Designing a minibinder for the ribonuclease P protein component

The target is the ribonuclease P protein component from Eubacteriales.

Target sequence: MAKTFSLKKANRLRKNRDFQIVYHRGRSQGSPLMALIARKSRYGYRVGFTCGKKVGNSVTRNRARRLMKENFRLMQGRIVGNWDMVFVGRAPIRDADFKAVGQSMEKLLLKAGIFK

Starting binder sequence: DEEEEQEYIADLLEIIRGGFGVVNLEELNKLSDEEFEKLFKAILEFAKKYKTKKEARKFLKIIAKVLAEEGNAGELFKKLAEKYKDEIEEIIQ

Here is the predicted structure of the unmutated complex.
Amino acid sequence: MAKTFSLKKANRLRKNRDFQIVYHRGRSQGSPLMALIARKSRYGYRVGFTCGKKVGNSVTRNRARRLMKENFRLMQGRIVGNWDMVFVGRAPIRDADFKAVGQSMEKLLLKAGIFK
Amino acid sequence: DEEEEQEYIADLLEIIRGGFGVVNLEELNKLSDEEFEKLFKAILEFAKKYKTKKEARKFLKIIAKVLAEEGNAGELFKKLAEKYKDEIEEIIQ
């Protein structure tokens, strides 16, 4: 069951240029745990996850990215439309569990109009 | 490393979100010269507080590269980097 919801390579932002377009032209929505920067795309959806230095050391930042990635993987079926998205973890995410990250992510996707 | 670059850009975005009222990098062109200078100083303070000298050098170079795509913001960043050259040397040397 979990494997049928894999986050495929085609749905990942991979090229630096694709991240840059989102950073320069996207619209930001914020919450205490993370921010979402999103831009309409032409075909399908792609997502990236990053954290800044305030979140913690490399182990802490990797955990935060993993929590964001795993939450998105499980809710990606609710996406409406074509979107390039970057989630940026903020310092308080270091103390958040899987459920809290998911609740924050869901609210951001609703505010951005990506979820119905 | 591309993952490292994304982390530095995340730091820039957090600084911007924290006090300058813009939602993306293009909107930095909406800032007055005085507001942009305040942002520049906030970038230097972030580098002092959260980065080693090596990381700060990379951070400032990546910001200059990224902002160069926005034209006016890139030019102003270069001018301020010259104005604050001595402070930058303390941060990165």

Every structure and change in binding described here is a computed prediction, not an experimental observation.

Q: Does the Ala10Leu variant bind the target less well than the starting design, our baseline?

A: Yes, it is predicted to bind far less well, so Ala10 stays. In the binder's first helix, alanine rests against target Cys51. Leucine meets target Ala35 and Val88 instead, while binder Glu7 loses its salt bridge to target Arg65. The larger side chain may keep the helix from seating closely.

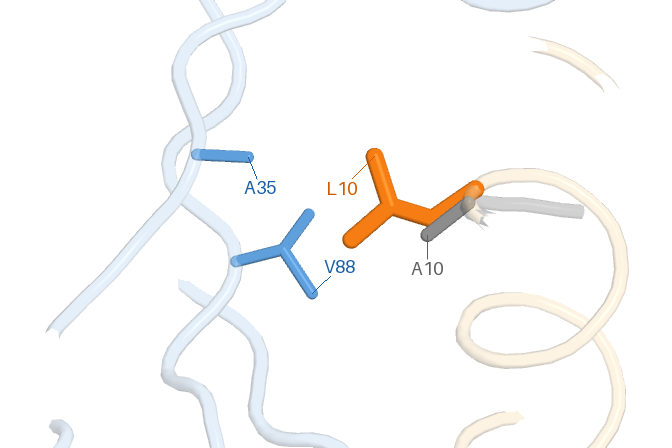
Ala10Leu with target Ala35 and Val88, the old binder laid onto the new pose (old side chain gray, new one orange, target residues blue). Throughout, dashed lines are the polar contacts of just the one model drawn; only those that persist from model to model count as bonds in the text.

Q: Could you check whether Asn24Thr gives the target a stronger partner than the baseline?

A: The prediction is a weaker partner, and Asn24 is kept. This binder loop residue lies against target His24 and Arg25 and hydrogen-bonds to the backbone of Gly26. Threonine only grazes this patch, perhaps because its hydroxyl cannot reach as far as the amide.

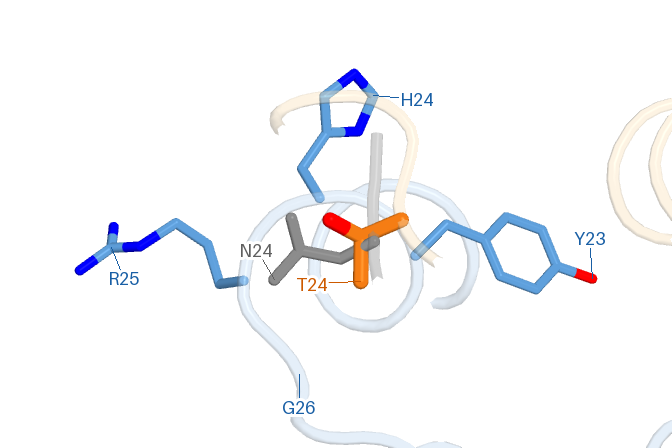
Asn24Thr with target Tyr23, His24, Arg25 and Gly26.

Q: Suppose Glu69Asp is introduced into the binder. What happens to its binding?

A: Little change is predicted, and the baseline keeps Glu69. In the binder's fourth helix, glutamate hydrogen-bonds to target His24, whereas the shorter aspartate finds no lasting partner. That bond may be dispensable, or a new contact between binder Glu4 and target Lys53 may compensate.

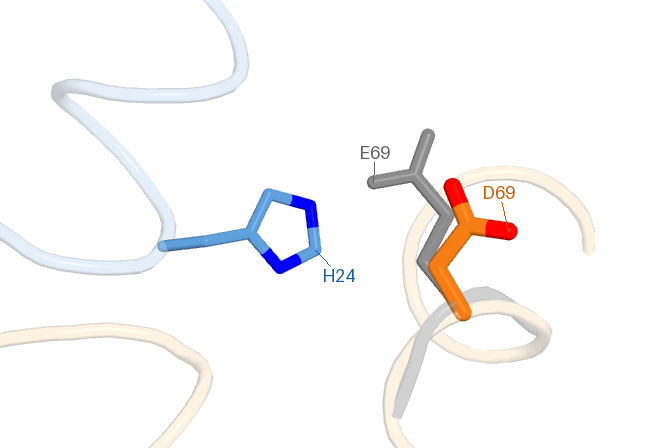
Glu69Asp with target His24.

Q: Would one anticipate the Asn24Asp variant to bind less well than the baseline?

A: Yes, weaker binding is predicted, so Asn24 remains. Aspartate trades the contacts with target His24, Arg25 and Gly26 for hydrogen bonding to Ser28. Next door, binder Leu25 and Glu26 lose their backbone hydrogen bonds to the target. Together with the threonine result, this suggests that the neutral amide helps align this stretch.

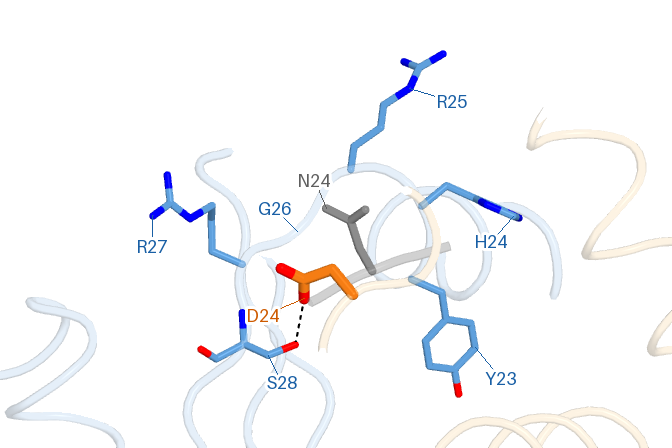
Asn24Asp with target residues Tyr23 through Ser28.

Q: Would you expect Asp11Lys to loosen the binder's hold on the target?

A: Yes, the modelled hold loosens greatly, and the mutation is dropped. Asp11, in the binder's first helix, sits against target Gly52 and Lys53 and hydrogen-bonds to the Lys53 backbone. The variant cannot be placed reliably, so its contacts are unknown. Repulsion from target Lys53 and Lys54 is a plausible cause.

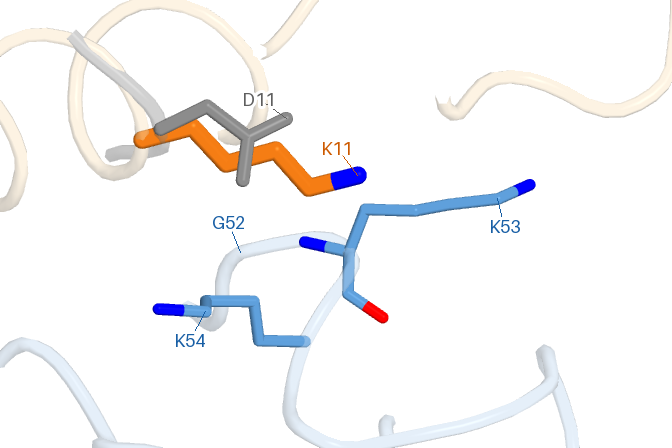
Asp11Lys with target Gly52, Lys53 and Lys54, the variant laid onto the earlier design's pose.

Q: How would you characterise the impact of Tyr50Asp on the bound state?

A: The modelled bound state is destabilised, so Tyr50 stays. From a binder loop, tyrosine leans on target Lys54. Aspartate makes no persistent contact despite its complementary charge, and binder Asp11 stops packing against target Lys53. The ring's reach and surface seem more useful here than a negative charge.

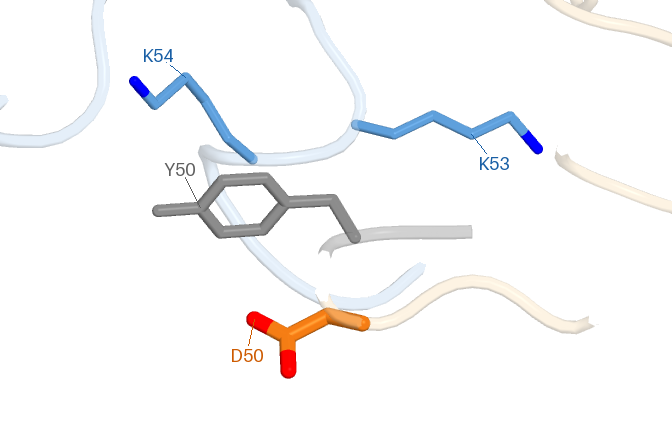
Tyr50Asp with target Lys53 and Lys54.

Q: Does the Glu26Asp variant bind the target less well than the baseline?

A: Yes, predicted binding is much weaker, and Glu26 is retained. In the binder's second helix, it shares a backbone hydrogen bond with target His24 and lies along Arg25, forming a salt bridge. Aspartate merely brushes His24, and binder Glu70 also loses its bridge to Arg25. Since the charge is unchanged, length probably matters.

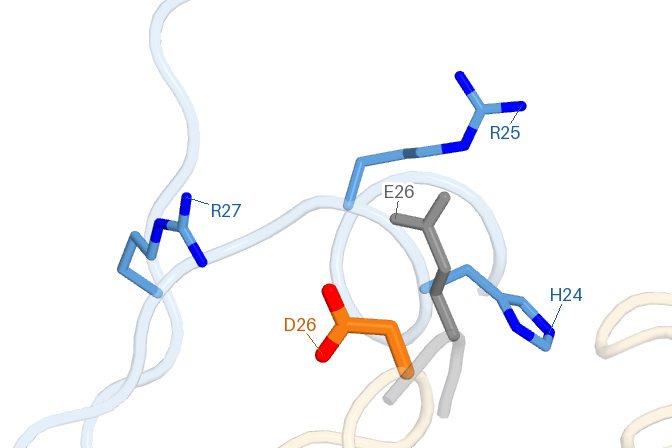
Glu26Asp with target His24, Arg25 and Arg27.

Q: Could you check whether Glu7Asp gives the target a stronger partner than the baseline?

A: It is computed to be a weaker partner, so Glu7 stays. From the binder's first helix, aspartate still forms salt bridges with target Arg61 and Arg65, but it lies against Cys51 and Lys53 instead of Arg61. Glutamate's extra methylene may let it pair charges and pack along the arginine at once.

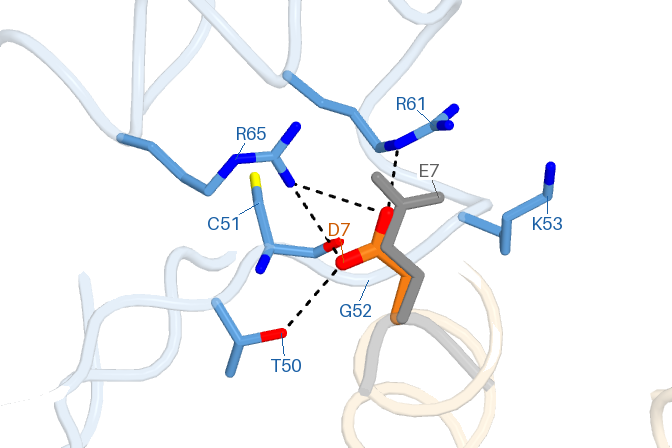
Glu7Asp with target Cys51, Lys53, Arg61 and Arg65.

Q: Suppose Leu25Thr is introduced into the binder. What happens to its binding?

A: It is expected to weaken sharply, and Leu25 is kept. In the binder's second helix, leucine covers target Tyr23 and His24 and shares a backbone hydrogen bond with Tyr23. Threonine only skims target Gly26. The binder shifts, gaining contacts elsewhere while its Gln6 loses hold of Tyr23. Leucine's nonpolar bulk appears to anchor the pose.

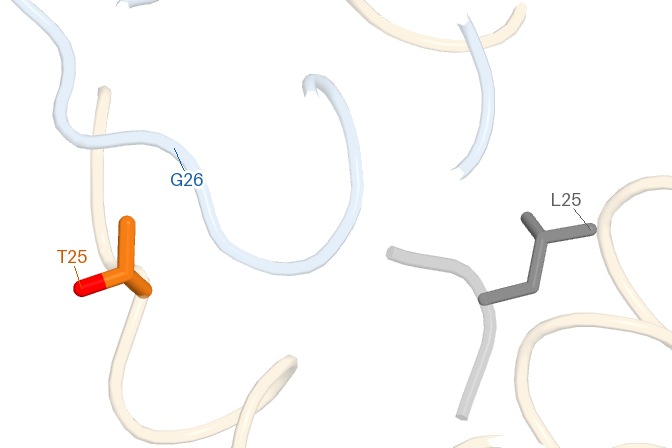
Leu25Thr with target Gly26, the old binder laid onto the new pose.

Q: Would one anticipate the Gln6Asn variant to bind less well than the baseline?

A: No, better binding is predicted, and this step sets a new baseline. In the binder's first helix, asparagine preserves glutamine's packing against target Phe19 and Tyr23 and its hydrogen bond to Tyr23. Bonds to target Asn16 and Thr50 disappear, while binder Glu2 comes to rest on Asn16. The shorter amide may fit more comfortably, but the contacts alone do not explain the gain.

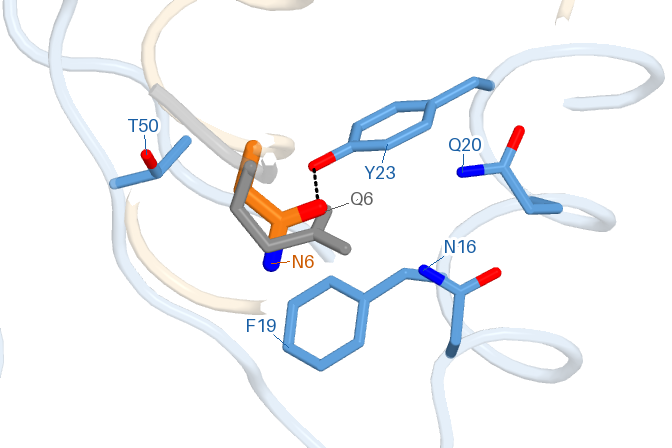
Gln6Asn with target Asn16, Phe19, Gln20, Tyr23 and Thr50.

Q: Would you expect Glu7Gln to loosen the binder's hold on the target?

A: Yes, the predicted hold loosens, so Glu7 remains. Glutamine lies against target Lys53 and Arg61, as glutamate does in this baseline, but a hydrogen bond to Arg61 replaces the salt bridges to Arg61 and Arg65. Taken with Glu7Asp, this suggests that the position needs both charge and length.

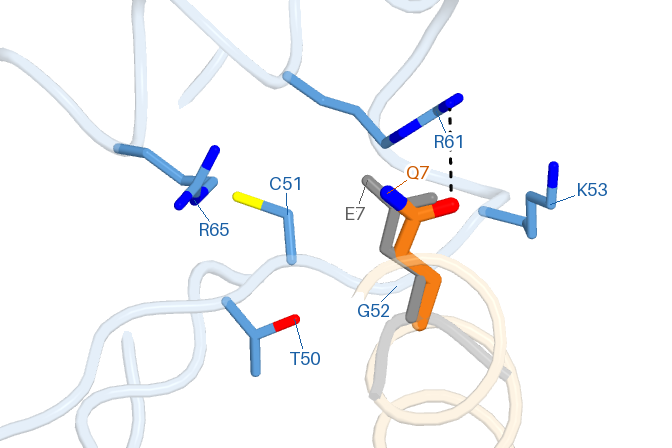
Glu7Gln with target Lys53, Arg61 and Arg65.

Q: How would you characterise the impact of Glu2Asp on the bound state?

A: Its computed stability is essentially unaltered, and the baseline keeps Glu2. Near the start of the binder's first helix, either acid touches target Asn16, so length seems unimportant here. Binder Glu3 stops packing against target Arg65, at no evident cost.

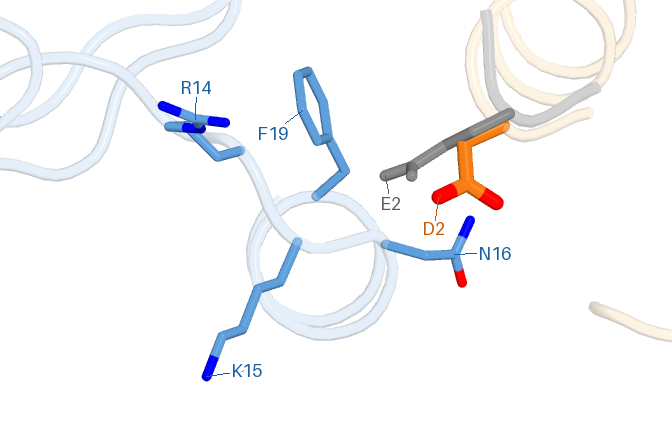
Glu2Asp with target Arg14, Lys15, Asn16 and Phe19.

Q: Does the Glu14Met variant bind the target less well than the baseline?

A: Yes, far less well in the prediction, so Glu14 stays. This residue in the binder's first helix forms a salt bridge with target Arg90. Methionine touches Arg90 but cannot pair with its charge, and the backbone hydrogen bond between binder Val23 and target Ser28 is lost. Nonpolar contact seems a poor substitute for the ion pair.

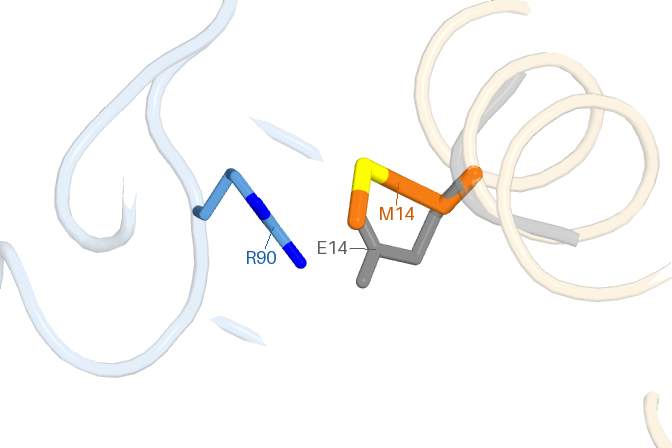
Glu14Met with target Arg90.

Q: Could you check whether Val66His gives the target a stronger partner than the baseline?

A: A weaker partner is predicted, and Val66 is retained. From the binder's fourth helix, valine hardly reaches target Gln20 and His24. Histidine presses against Gln20, but binder Val23 loses its backbone bond to target Ser28, and binder Glu70 its salt bridge to target Arg25. The larger ring may nudge these partners apart.

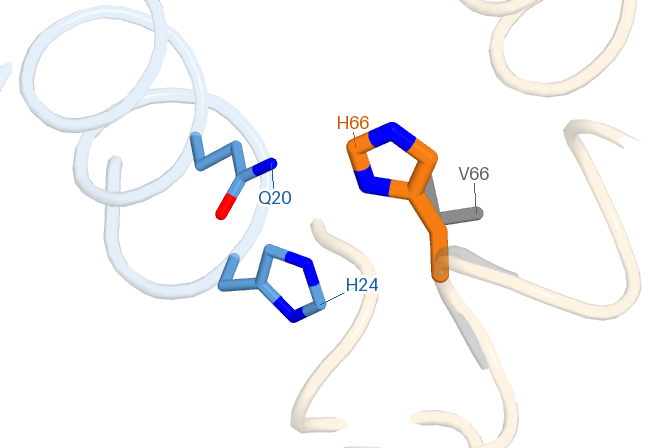
Val66His with target Gln20 and His24.

Q: Suppose Glu14Arg is introduced into the binder. What happens to its binding?

A: It is predicted to weaken greatly, leaving the baseline unchanged. The salt bridge to target Arg90 disappears, and the new arginine finds no stable partner. Like charges probably repel here, although the methionine result suggests that losing the acid is already costly.

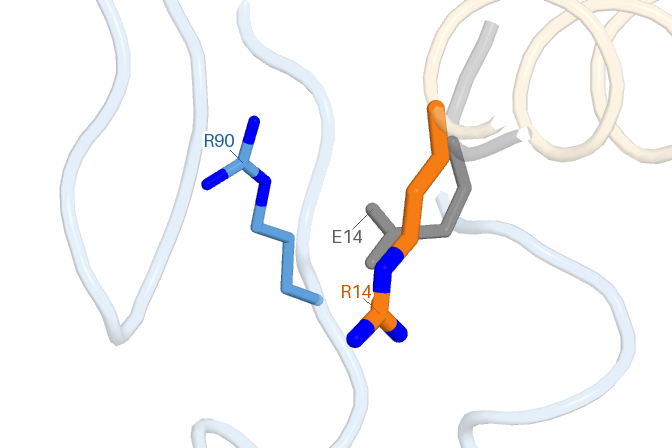
Glu14Arg with target Arg90.

Q: Would one anticipate the Arg17Trp variant to bind less well than the baseline?

A: No, better binding is predicted, and Arg17Trp joins Gln6Asn in the baseline. In the binder's first helix, arginine hydrogen-bonds to target Ser28. Tryptophan does too, while also settling against Ser28, Ala35, Ile37 and Val88 on the target's strands. Binder Asn6 and Glu14 gain packing against target Thr50 and Arg90, respectively. Covering a nonpolar patch with the broad indole ring likely helps, as may removing a positive charge that sits near target Arg90 in the starting design.

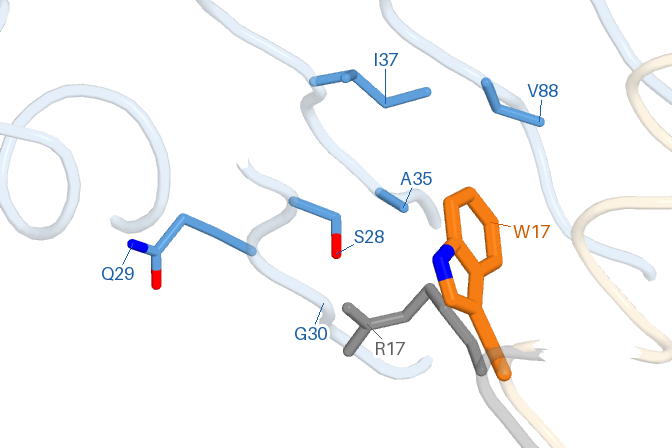
Arg17Trp with target Ser28, Ala35, Ile37 and Val88.

Q: Would you expect Tyr8Ile to loosen the binder's hold on the target?

A: Yes, the computed hold loosens, so Tyr8 stays. From the binder's first helix, tyrosine lies against target Lys53, whereas isoleucine makes no lasting contact. Binder Asn6 and Ala10 also lose their packing against target Thr50 and Cys51. The shorter, branched side chain probably lacks the ring's reach.

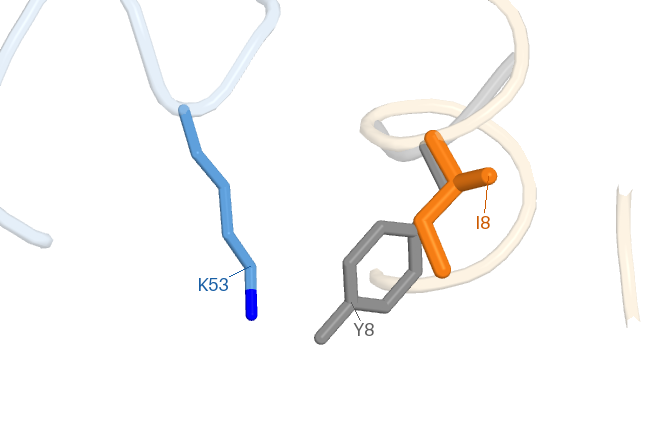
Tyr8Ile with target Lys53.

The best design overall is Gln6Asn + Arg17Trp. It is predicted to bind far better than the starting design, and its interface is modelled with confidence.

Final binder sequence: DEEEENEYIADLLEIIWGGFGVVNLEELNKLSDEEFEKLFKAILEFAKKYKTKKEARKFLKIIAKVLAEEGNAGELFKKLAEKYKDEIEEIIQ

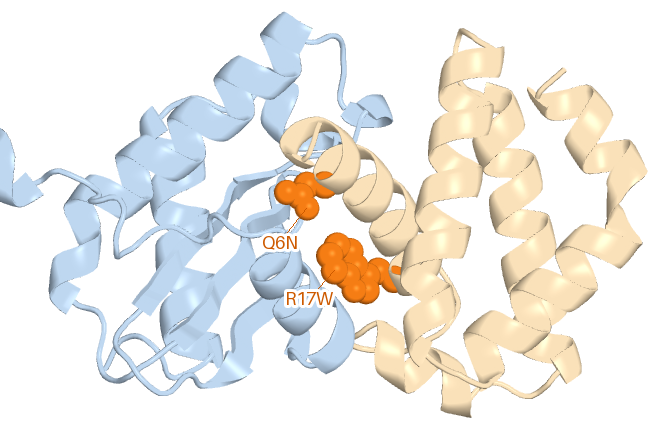
The whole final complex, with the target pale blue, the binder pale orange and the Gln6Asn + Arg17Trp side chains as orange spheres.

The predictions favor a binder that meets this target's arginines with acids of sufficient reach: Glu7 for target Arg61 and Arg65, Glu14 for Arg90, and Glu26 for Arg25. Along the binder's first helix, they also favor a short amide at position 6, a small side chain at 10, aspartate at 11 beside target Lys53, and tryptophan at 17 over the nonpolar strand surface. Binder Asn24 and Leu25 supply a neutral amide and a nonpolar anchor for the target stretch from Tyr23 to Gly26, while binder Tyr8 and Tyr50 offer aromatic rings to the target's lysines.

The predictions argue against shortening the glutamates at binder positions 7 and 26, removing the charge at 7 or 14, placing a positive charge at 11 or 14, adding bulk at 10 or 66, and trimming the side chains at 8, 25 or 50.